# Substitutions in a minibinder against a beta-lactamase domain protein

The target was a beta-lactamase domain protein from Pseudomonadota.

Target sequence: MTHVIDTGGQDHRWLGNGYWKAQGARIVASRPAVDDQKARGSLQMTALRQLIDDRLAGTEPVYADIVFEDRYDLETGGIRLEIFHPGPAHTPGDSFVLLPAKGVVFTGDIVYVERILGVSEQSSIKEWPSTFEAVERTGAGHVVPGHGHATTMARARADTYDYLVNLRDRIAEHIENGGDILGSVEVDQSAFVHLEQFDSLARRNAQTAFQQMEWD

Starting binder sequence: MKIGILFFSNEKDDVDLALLNLNGEYVAIQSSGYLEMTDELLEELKEAVDKADPDYTSTRKVSS

Here is the predicted structure of the unmutated complex.
Amino acid sequence: MTHVIDTGGQDHRWLGNGYWKAQGARIVASRPAVDDQKARGSLQMTALRQLIDDRLAGTEPVYADIVFEDRYDLETGGIRLEIFHPGPAHTPGDSFVLLPAKGVVFTGDIVYVERILGVSEQSSIKEWPSTFEAVERTGAGHVVPGHGHATTMARARADTYDYLVNLRDRIAEHIENGGDILGSVEVDQSAFVHLEQFDSLARRNAQTAFQQMEWD
Amino acid sequence: MKIGILFFSNEKDDVDLALLNLNGEYVAIQSSGYLEMTDELLEELKEAVDKADPDYTSTRKVSS
Repeated sequence: MTHVIDTGGQDHRWLGNGYWKAQGARIVASRPAVDDQKARGSLQMTALRQLIDDRLAGTEPVYADIVFEDRYDLETGGIRLEIFHPGPAHTPGDSFVLLPAKGVVFTGDIVYVERILGVSEQSSIKEWPSTFEAVERTGAGHVVPGHGHATTMARARADTYDYLVNLRDRIAEHIENGGDILGSVEVDQSAFVHLEQFDSLARRNAQTAFQQMEWD
Repeated sequence: MKIGILFFSNEKDDVDLALLNLNGEYVAIQSSGYLEMTDELLEELKEAVDKADPDYTSTRKVSS
């Protein structure tokens, strides 16, 4: 093991770092991912402890050895990986990994397919579309999302980008018309009812997007 | 040139780990805190990624 690469600050993107470091791997993460991990790591470890408590005893979060701002190029085995943090998405430090030799992009939580994405307090409804566009500009033929199966860029755009743009635009219109937070959960998301977990997350996404955008 | 790619997903299709073999050098991407790694599991993963077709991406689910 030479490296482990964090795709962000969400618990399923970095909390496994301790094992890989013990294997001799160097940990790579964007600076905003490390900052987010440090800010939320204790809470994430507490939640994890409730599920696997005796394996957590004496364990601490493990942070990156290699911290980058926008881009980090890695060569190992004579093969290049290109690591990018183009901007915030699901979390502040979200990053993707390009393997140019195979045309594969590993997006972490920048891309959701098959199930509805989550707009959380840490997410950026305003910047996430631009971060997705950076993934799309790679031209990769194969997309490995954070959620869902390996897919095409066209499916990634339909399930992630088109969802975000619709939500953002509907919330912007709602605010322009003098709408409040209670009305925001009713904006039209009907084009996306086919996404898994739509009923449990769509209204919360709208509320969170309103909270992020109401001070524009 | 040998490039192996292996994905692990839980039952909810979250990608908990991507493991790469790059000419005999191994790289992990996005290691989940919910994936319990052991040395035995790592050896199984390396065997699987070593057998991956170099012209195709491989996807594999791991039961939680």

All structures and binding outcomes described here were computed, not measured.

Trial 1. In the starting binder, the first incumbent, p.Leu17Ile + p.Leu19Ile was predicted to weaken binding. Binder residue 17 still lay against target Trp20, but residue 19, previously packed against target Met1, now only grazed Met1 and Trp20. Leucine's shape may suit this strand better, although neither substitution was tested alone.

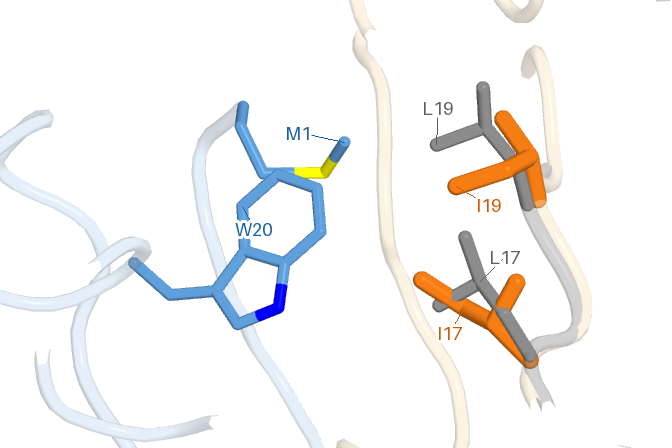
p.Leu17Ile + p.Leu19Ile near target Met1 and Trp20, with old side chains gray, new ones orange and target residues blue. Each close-up shows one of several predicted models, with close polar atoms joined by dashes; a bond that most other predictions lack is treated as absent in the text.

Trial 2. The pair p.Ile3Val + p.Glu25Tyr left predicted binding about the same. Both strand positions kept their partners: target Ile79 and Lys102 for residue 3, and target Thr2, Thr76 and Gly77 for residue 25. These sites appeared tolerant, and the incumbent stayed.

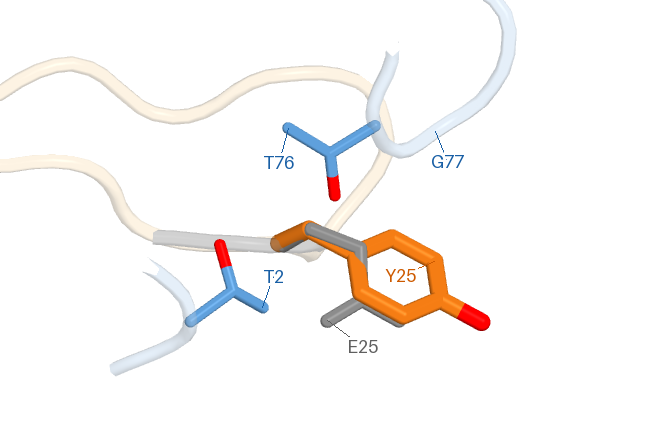
p.Glu25Tyr beside target Thr2, Thr76 and Gly77.

Trial 3. With p.Met37Leu, the design was less likely to bind, by the model. Either loop residue rested on target Tyr19 and Trp20, but the binder's strands rearranged their contacts around target Ile79, Leu81 and Leu99. Flexible methionine may fit the aromatic rings more easily than branched leucine.

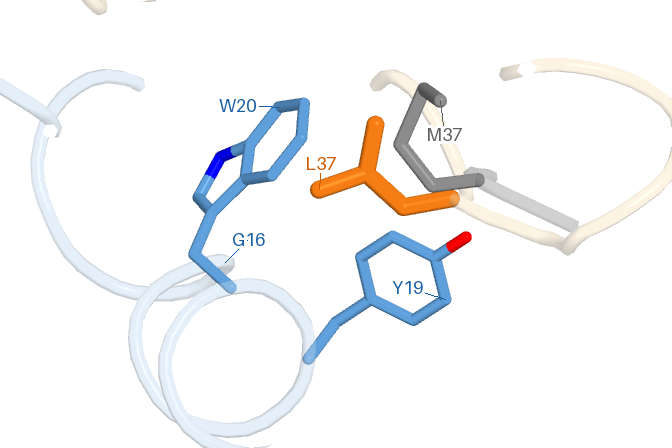
p.Met37Leu with target Gly16, Tyr19 and Trp20.

Trial 4. The substitution p.Glu36Leu was computed to be roughly neutral and was not kept. This binder loop residue exchanged a salt bridge with target Arg55 for packing against target Ile52. The nonpolar contact may have compensated, or the salt bridge may have contributed little.

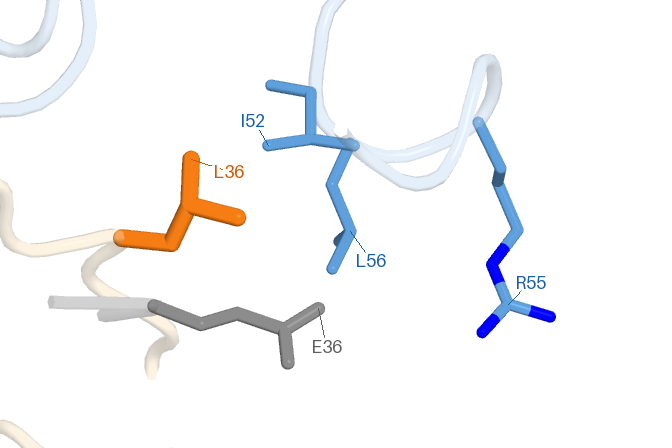
p.Glu36Leu near target Ile52, Arg55 and Leu56.

Trial 5. The predicted effect of p.Tyr26Lys was strongly negative. Lysine, in the binder's third strand, still touched target Met1 and paired its backbone with target Thr2. However, binder Leu19 lost target Met1, and binder Thr38 lost its hydrogen bond to target Tyr19. A charged, flexible chain probably supported the packing around the target's N-terminus less well than a ring.

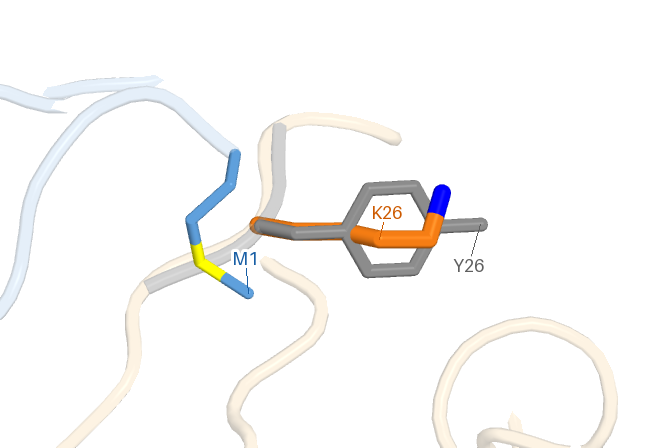
p.Tyr26Lys next to target Met1.

Trial 6. Introducing p.Gln30Trp was predicted to weaken binding greatly. The glutamine, also in the third strand, had paired its backbone with target Ile5, hydrogen-bonded to target Thr7 and leaned on target Arg13. Tryptophan instead pressed against target Thr7 and Phe106 without those hydrogen bonds, and the binder shifted. Its bulk apparently disrupted the strand pairing.

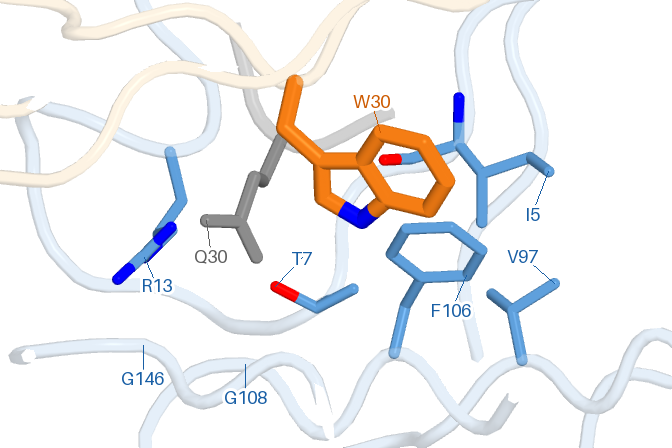
p.Gln30Trp among target Ile5, Thr7, Arg13 and Phe106.

Trial 7. The combination p.Tyr26Phe + p.Glu36Lys was computed to be unfavorable. Phenylalanine preserved the contacts with target Met1 and Thr2, while lysine gave up the salt bridge and only brushed target Arg55 and Ala57. Since leucine had shed that bridge without penalty, charge repulsion or the missing tyrosine hydroxyl were likelier causes, but the trial did not separate them.

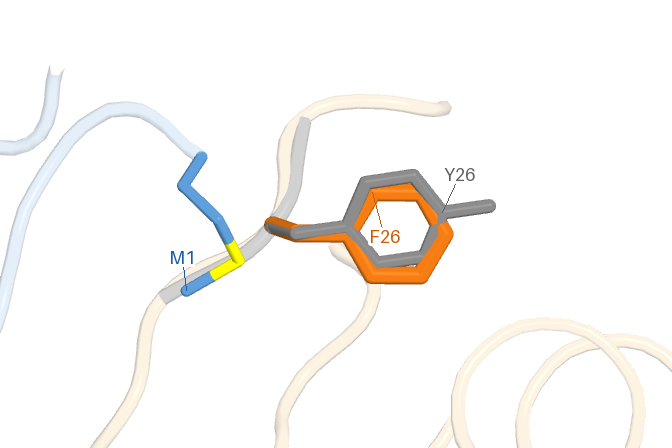
p.Tyr26Phe beside target Met1.

Trial 8. By the model, p.Leu20Phe made the design far less likely to bind. Leucine, in the second strand, had sat against target Leu81 and Phe106. Phenylalanine met target Leu99 instead, while binder Ile5 lost target Leu99 and Phe106, and binder Leu22 lost target Leu81. The ring seemed to crowd a closely fitted hydrophobic patch.

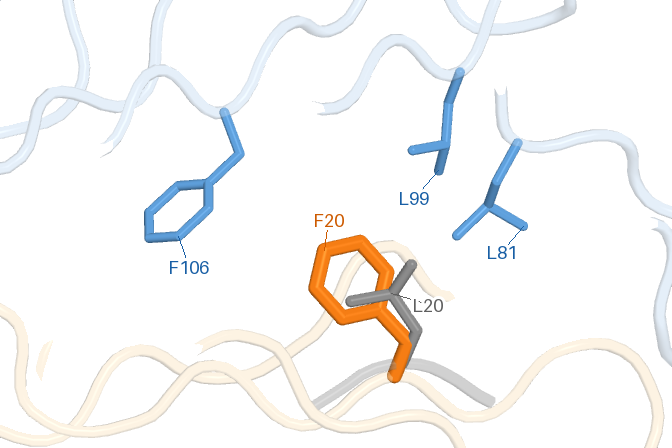
p.Leu20Phe with target Leu81, Leu99 and Phe106.

Trial 9. For p.Ile29Gln, the predicted effect was strongly negative. Isoleucine had reached from the third strand to target Val97 and Phe106, and the variant could not be placed reliably on the target. Burying a polar amide among those nonpolar groups would probably be costly.

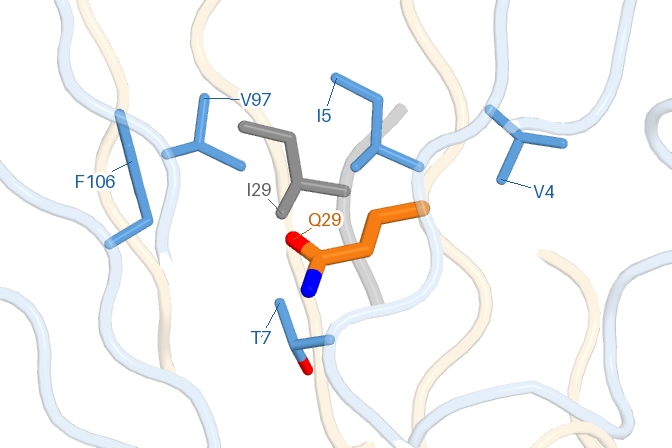
p.Ile29Gln, overlaid on the incumbent's pose, near target Ile5, Val97 and Phe106.

Trial 10. At the same position, p.Ile29Trp was computed to be highly unfavorable. Tryptophan kept target Val97 and Phe106 and added target Ile5 and Thr7, but other binder residues lost contacts with target Val4, Leu81 and Leu99. The large ring may have wedged the surfaces apart.

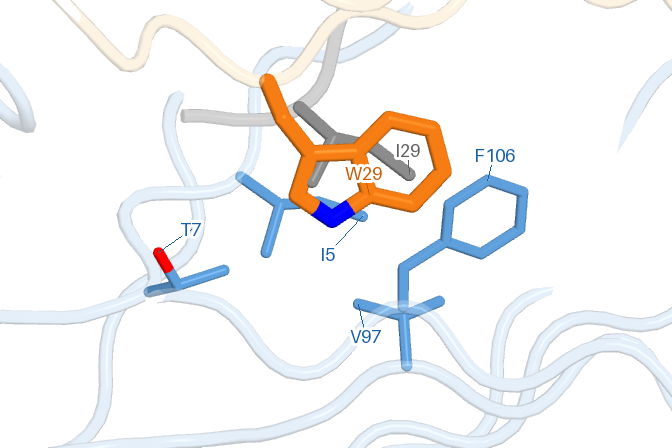
p.Ile29Trp among target Ile5, Thr7, Val97 and Phe106.

Trial 11. Together, p.Met1Ile + p.Tyr26Pro were predicted to weaken binding severely. No dependable complex emerged. In the incumbent, binder Met1 had touched target Ile79, and binder Tyr26 had paired its backbone with target Thr2. Proline lacks an amide hydrogen and fits strands poorly, making it the likelier cause, though it was not isolated.

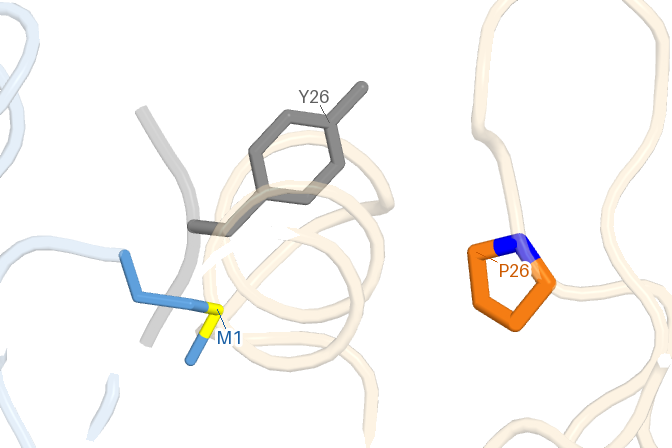
p.Tyr26Pro, overlaid on the incumbent's pose, beside target Met1.

Trial 12. The variant p.Ile29Met + p.Thr57Val was less likely to bind, by the model. Methionine retained target Val97 and Phe106 and reached target Ile5. Binder loop residue 57, previously without a steady partner, just skimmed target Val104. Elsewhere, binder Ile5 lost target Leu99, and binder Asp14 lost its hydrogen bond to target His147. A preference for isoleucine at position 29 would fit trials 9 and 10, but either substitution could have contributed.

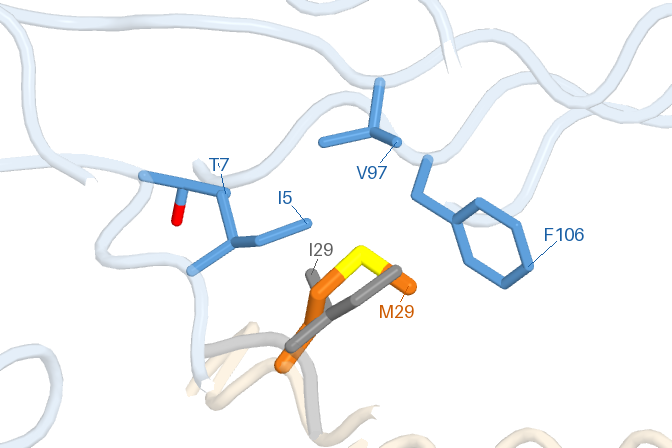
p.Ile29Met with target Ile5, Thr7, Val97 and Phe106.

Trial 13. The pair p.Phe8Val + p.Ser31Met was predicted to strengthen binding and became the incumbent. Binder strand residue 8 had no consistent target contact in either form. Binder Ser31 had packed and hydrogen-bonded with target Gly16 and Trp20, whereas methionine lay against target Phe106, Gly108 and Val144. This loop residue plausibly extended the hydrophobic interface, although an indirect effect from position 8 could not be excluded.

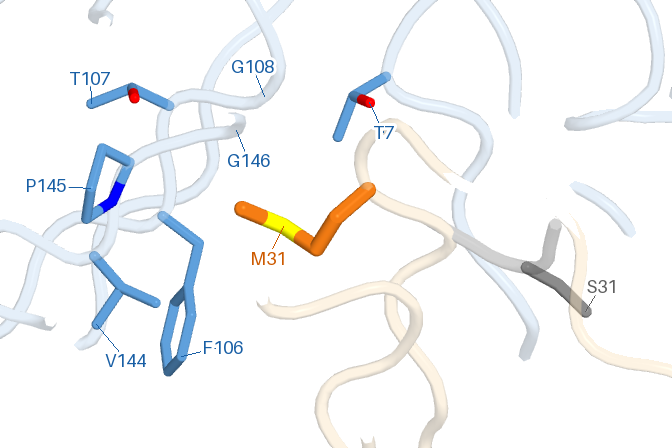
p.Ser31Met near target Phe106, Gly108 and Val144, with the old binder overlaid on the new pose.

Trial 14. The substitution p.Phe7Val was computed to be favorable and was carried forward. In the incumbent's first strand, phenylalanine had touched target Val144 and Ala150. Valine kept only the former, while binder Ser32 gained contact with target His147. The smaller, strand-favoring residue may have let the nearby loop settle, but the contacts alone did not establish why it helped.

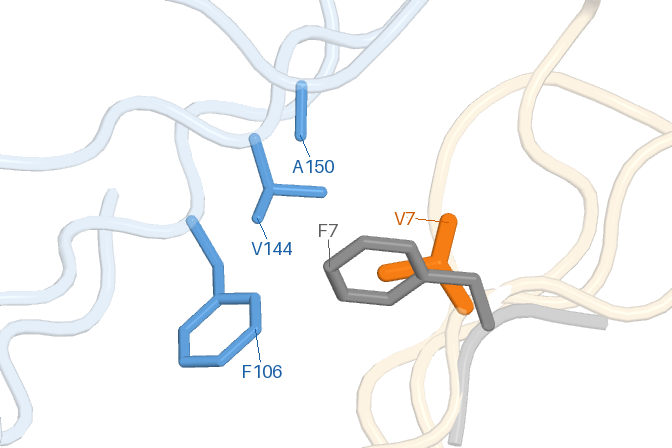
p.Phe7Val with target Phe106, Val144 and Ala150.

Trial 15. Predicted binding was essentially unchanged by p.Pro54Gln, and the incumbent stayed. Both residues hydrogen-bonded to target Lys102 through the binder's loop backbone, which probably explained why the side chain mattered little.

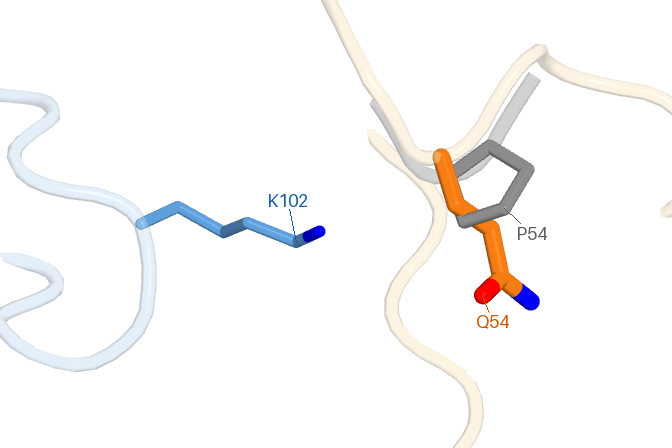
p.Pro54Gln beside target Lys102.

Trial 16. With p.Ala28Val, the design was about as likely to bind, by the model, so alanine was retained. Valine preserved backbone pairing with target His3 and Ile5 and packing against target Val4 and Trp20. It also reached target Met1, but binder Leu19 and Leu42 lost that same partner, suggesting an even trade.

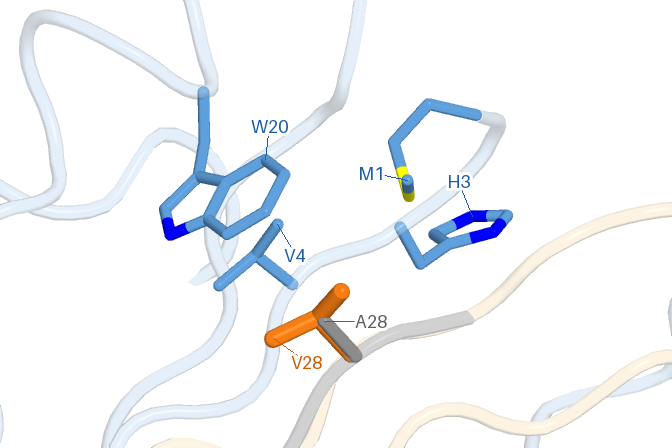
p.Ala28Val among target Met1, His3, Val4 and Trp20.

Trial 17. The predicted effect of p.Leu19Met + p.Leu20Glu was strongly negative. The variant had no reliable bound arrangement. Binder Leu19 had touched target Met1, and binder Leu20 had touched target Leu81 and Phe106. A charge in that hydrophobic patch was the probable problem, though the methionine's share was unknown.

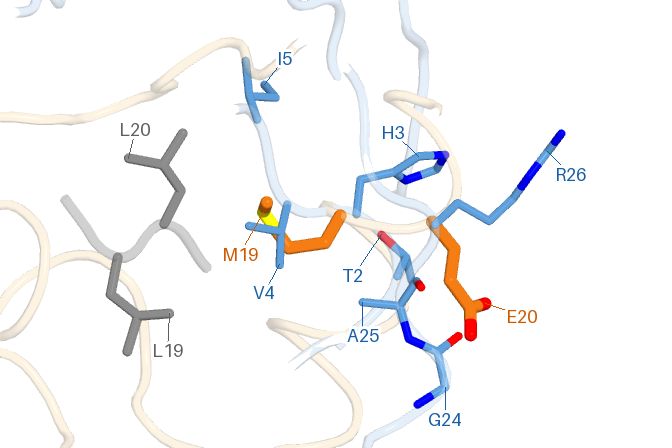
p.Leu19Met + p.Leu20Glu, overlaid on the incumbent's pose, with target Thr2 to Ile5 and Gly24 to Arg26.

Trial 18. The substitution p.Thr57Ile was predicted to strengthen binding and was kept. Threonine had made no lasting contact from this binder loop, whereas isoleucine nestled against target Val104, His142, Val144 and Ala150. The longer nonpolar side chain apparently reached a surface that valine had only skimmed in the different background of trial 12.

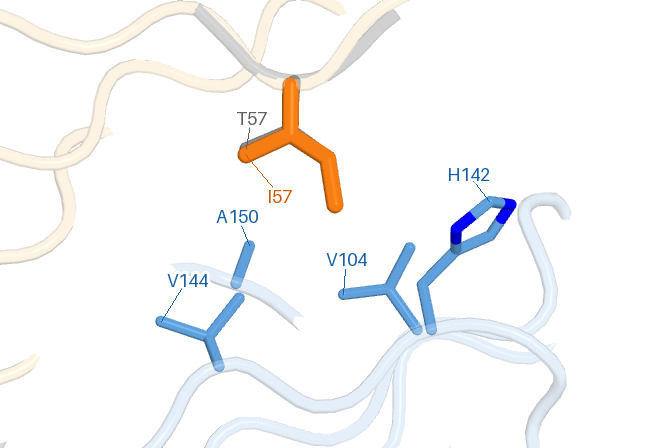
p.Thr57Ile with target Val104, His142, Val144 and Ala150.

The best design carried p.Phe7Val + p.Phe8Val + p.Ser31Met + p.Thr57Ile. By the model, it was far more likely to bind than the start, and its interface was predicted with confidence.

Final binder sequence: MKIGILVVSNEKDDVDLALLNLNGEYVAIQMSGYLEMTDELLEELKEAVDKADPDYISTRKVSS

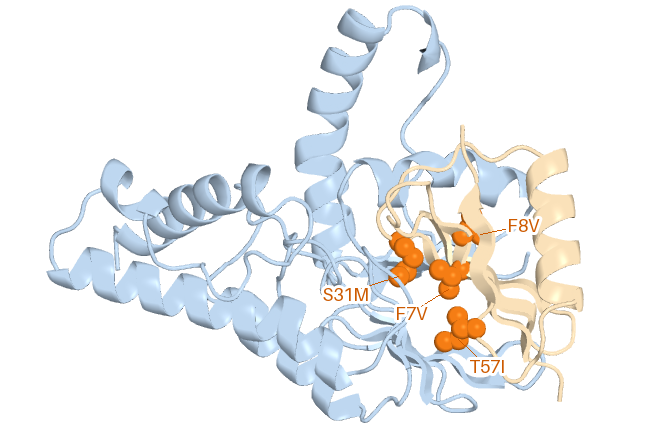
The final complex, with the target pale blue, the binder pale orange and the side chains that differ from the start as orange spheres.

The predictions favored a binder whose third strand paired, through positions 26, 28 and 30, with the target backbone from Thr2 to Thr7. Tyrosine suited binder position 26, a small residue suited 28, and hydrogen-bonding glutamine suited 30. Alongside, they favored medium-sized nonpolar side chains: binder Leu20, Ile29 and Met31 around target Phe106, binder Val7 and Ile57 at target Val144, and binder Met37 on target Tyr19 and Trp20. Binder positions 3, 25 and 54 tolerated the substitutions tried. The predictions argued against large rings at binder positions 7, 20, 29 and 30, polar or charged groups facing target Phe106, and lysine or probably proline at binder position 26.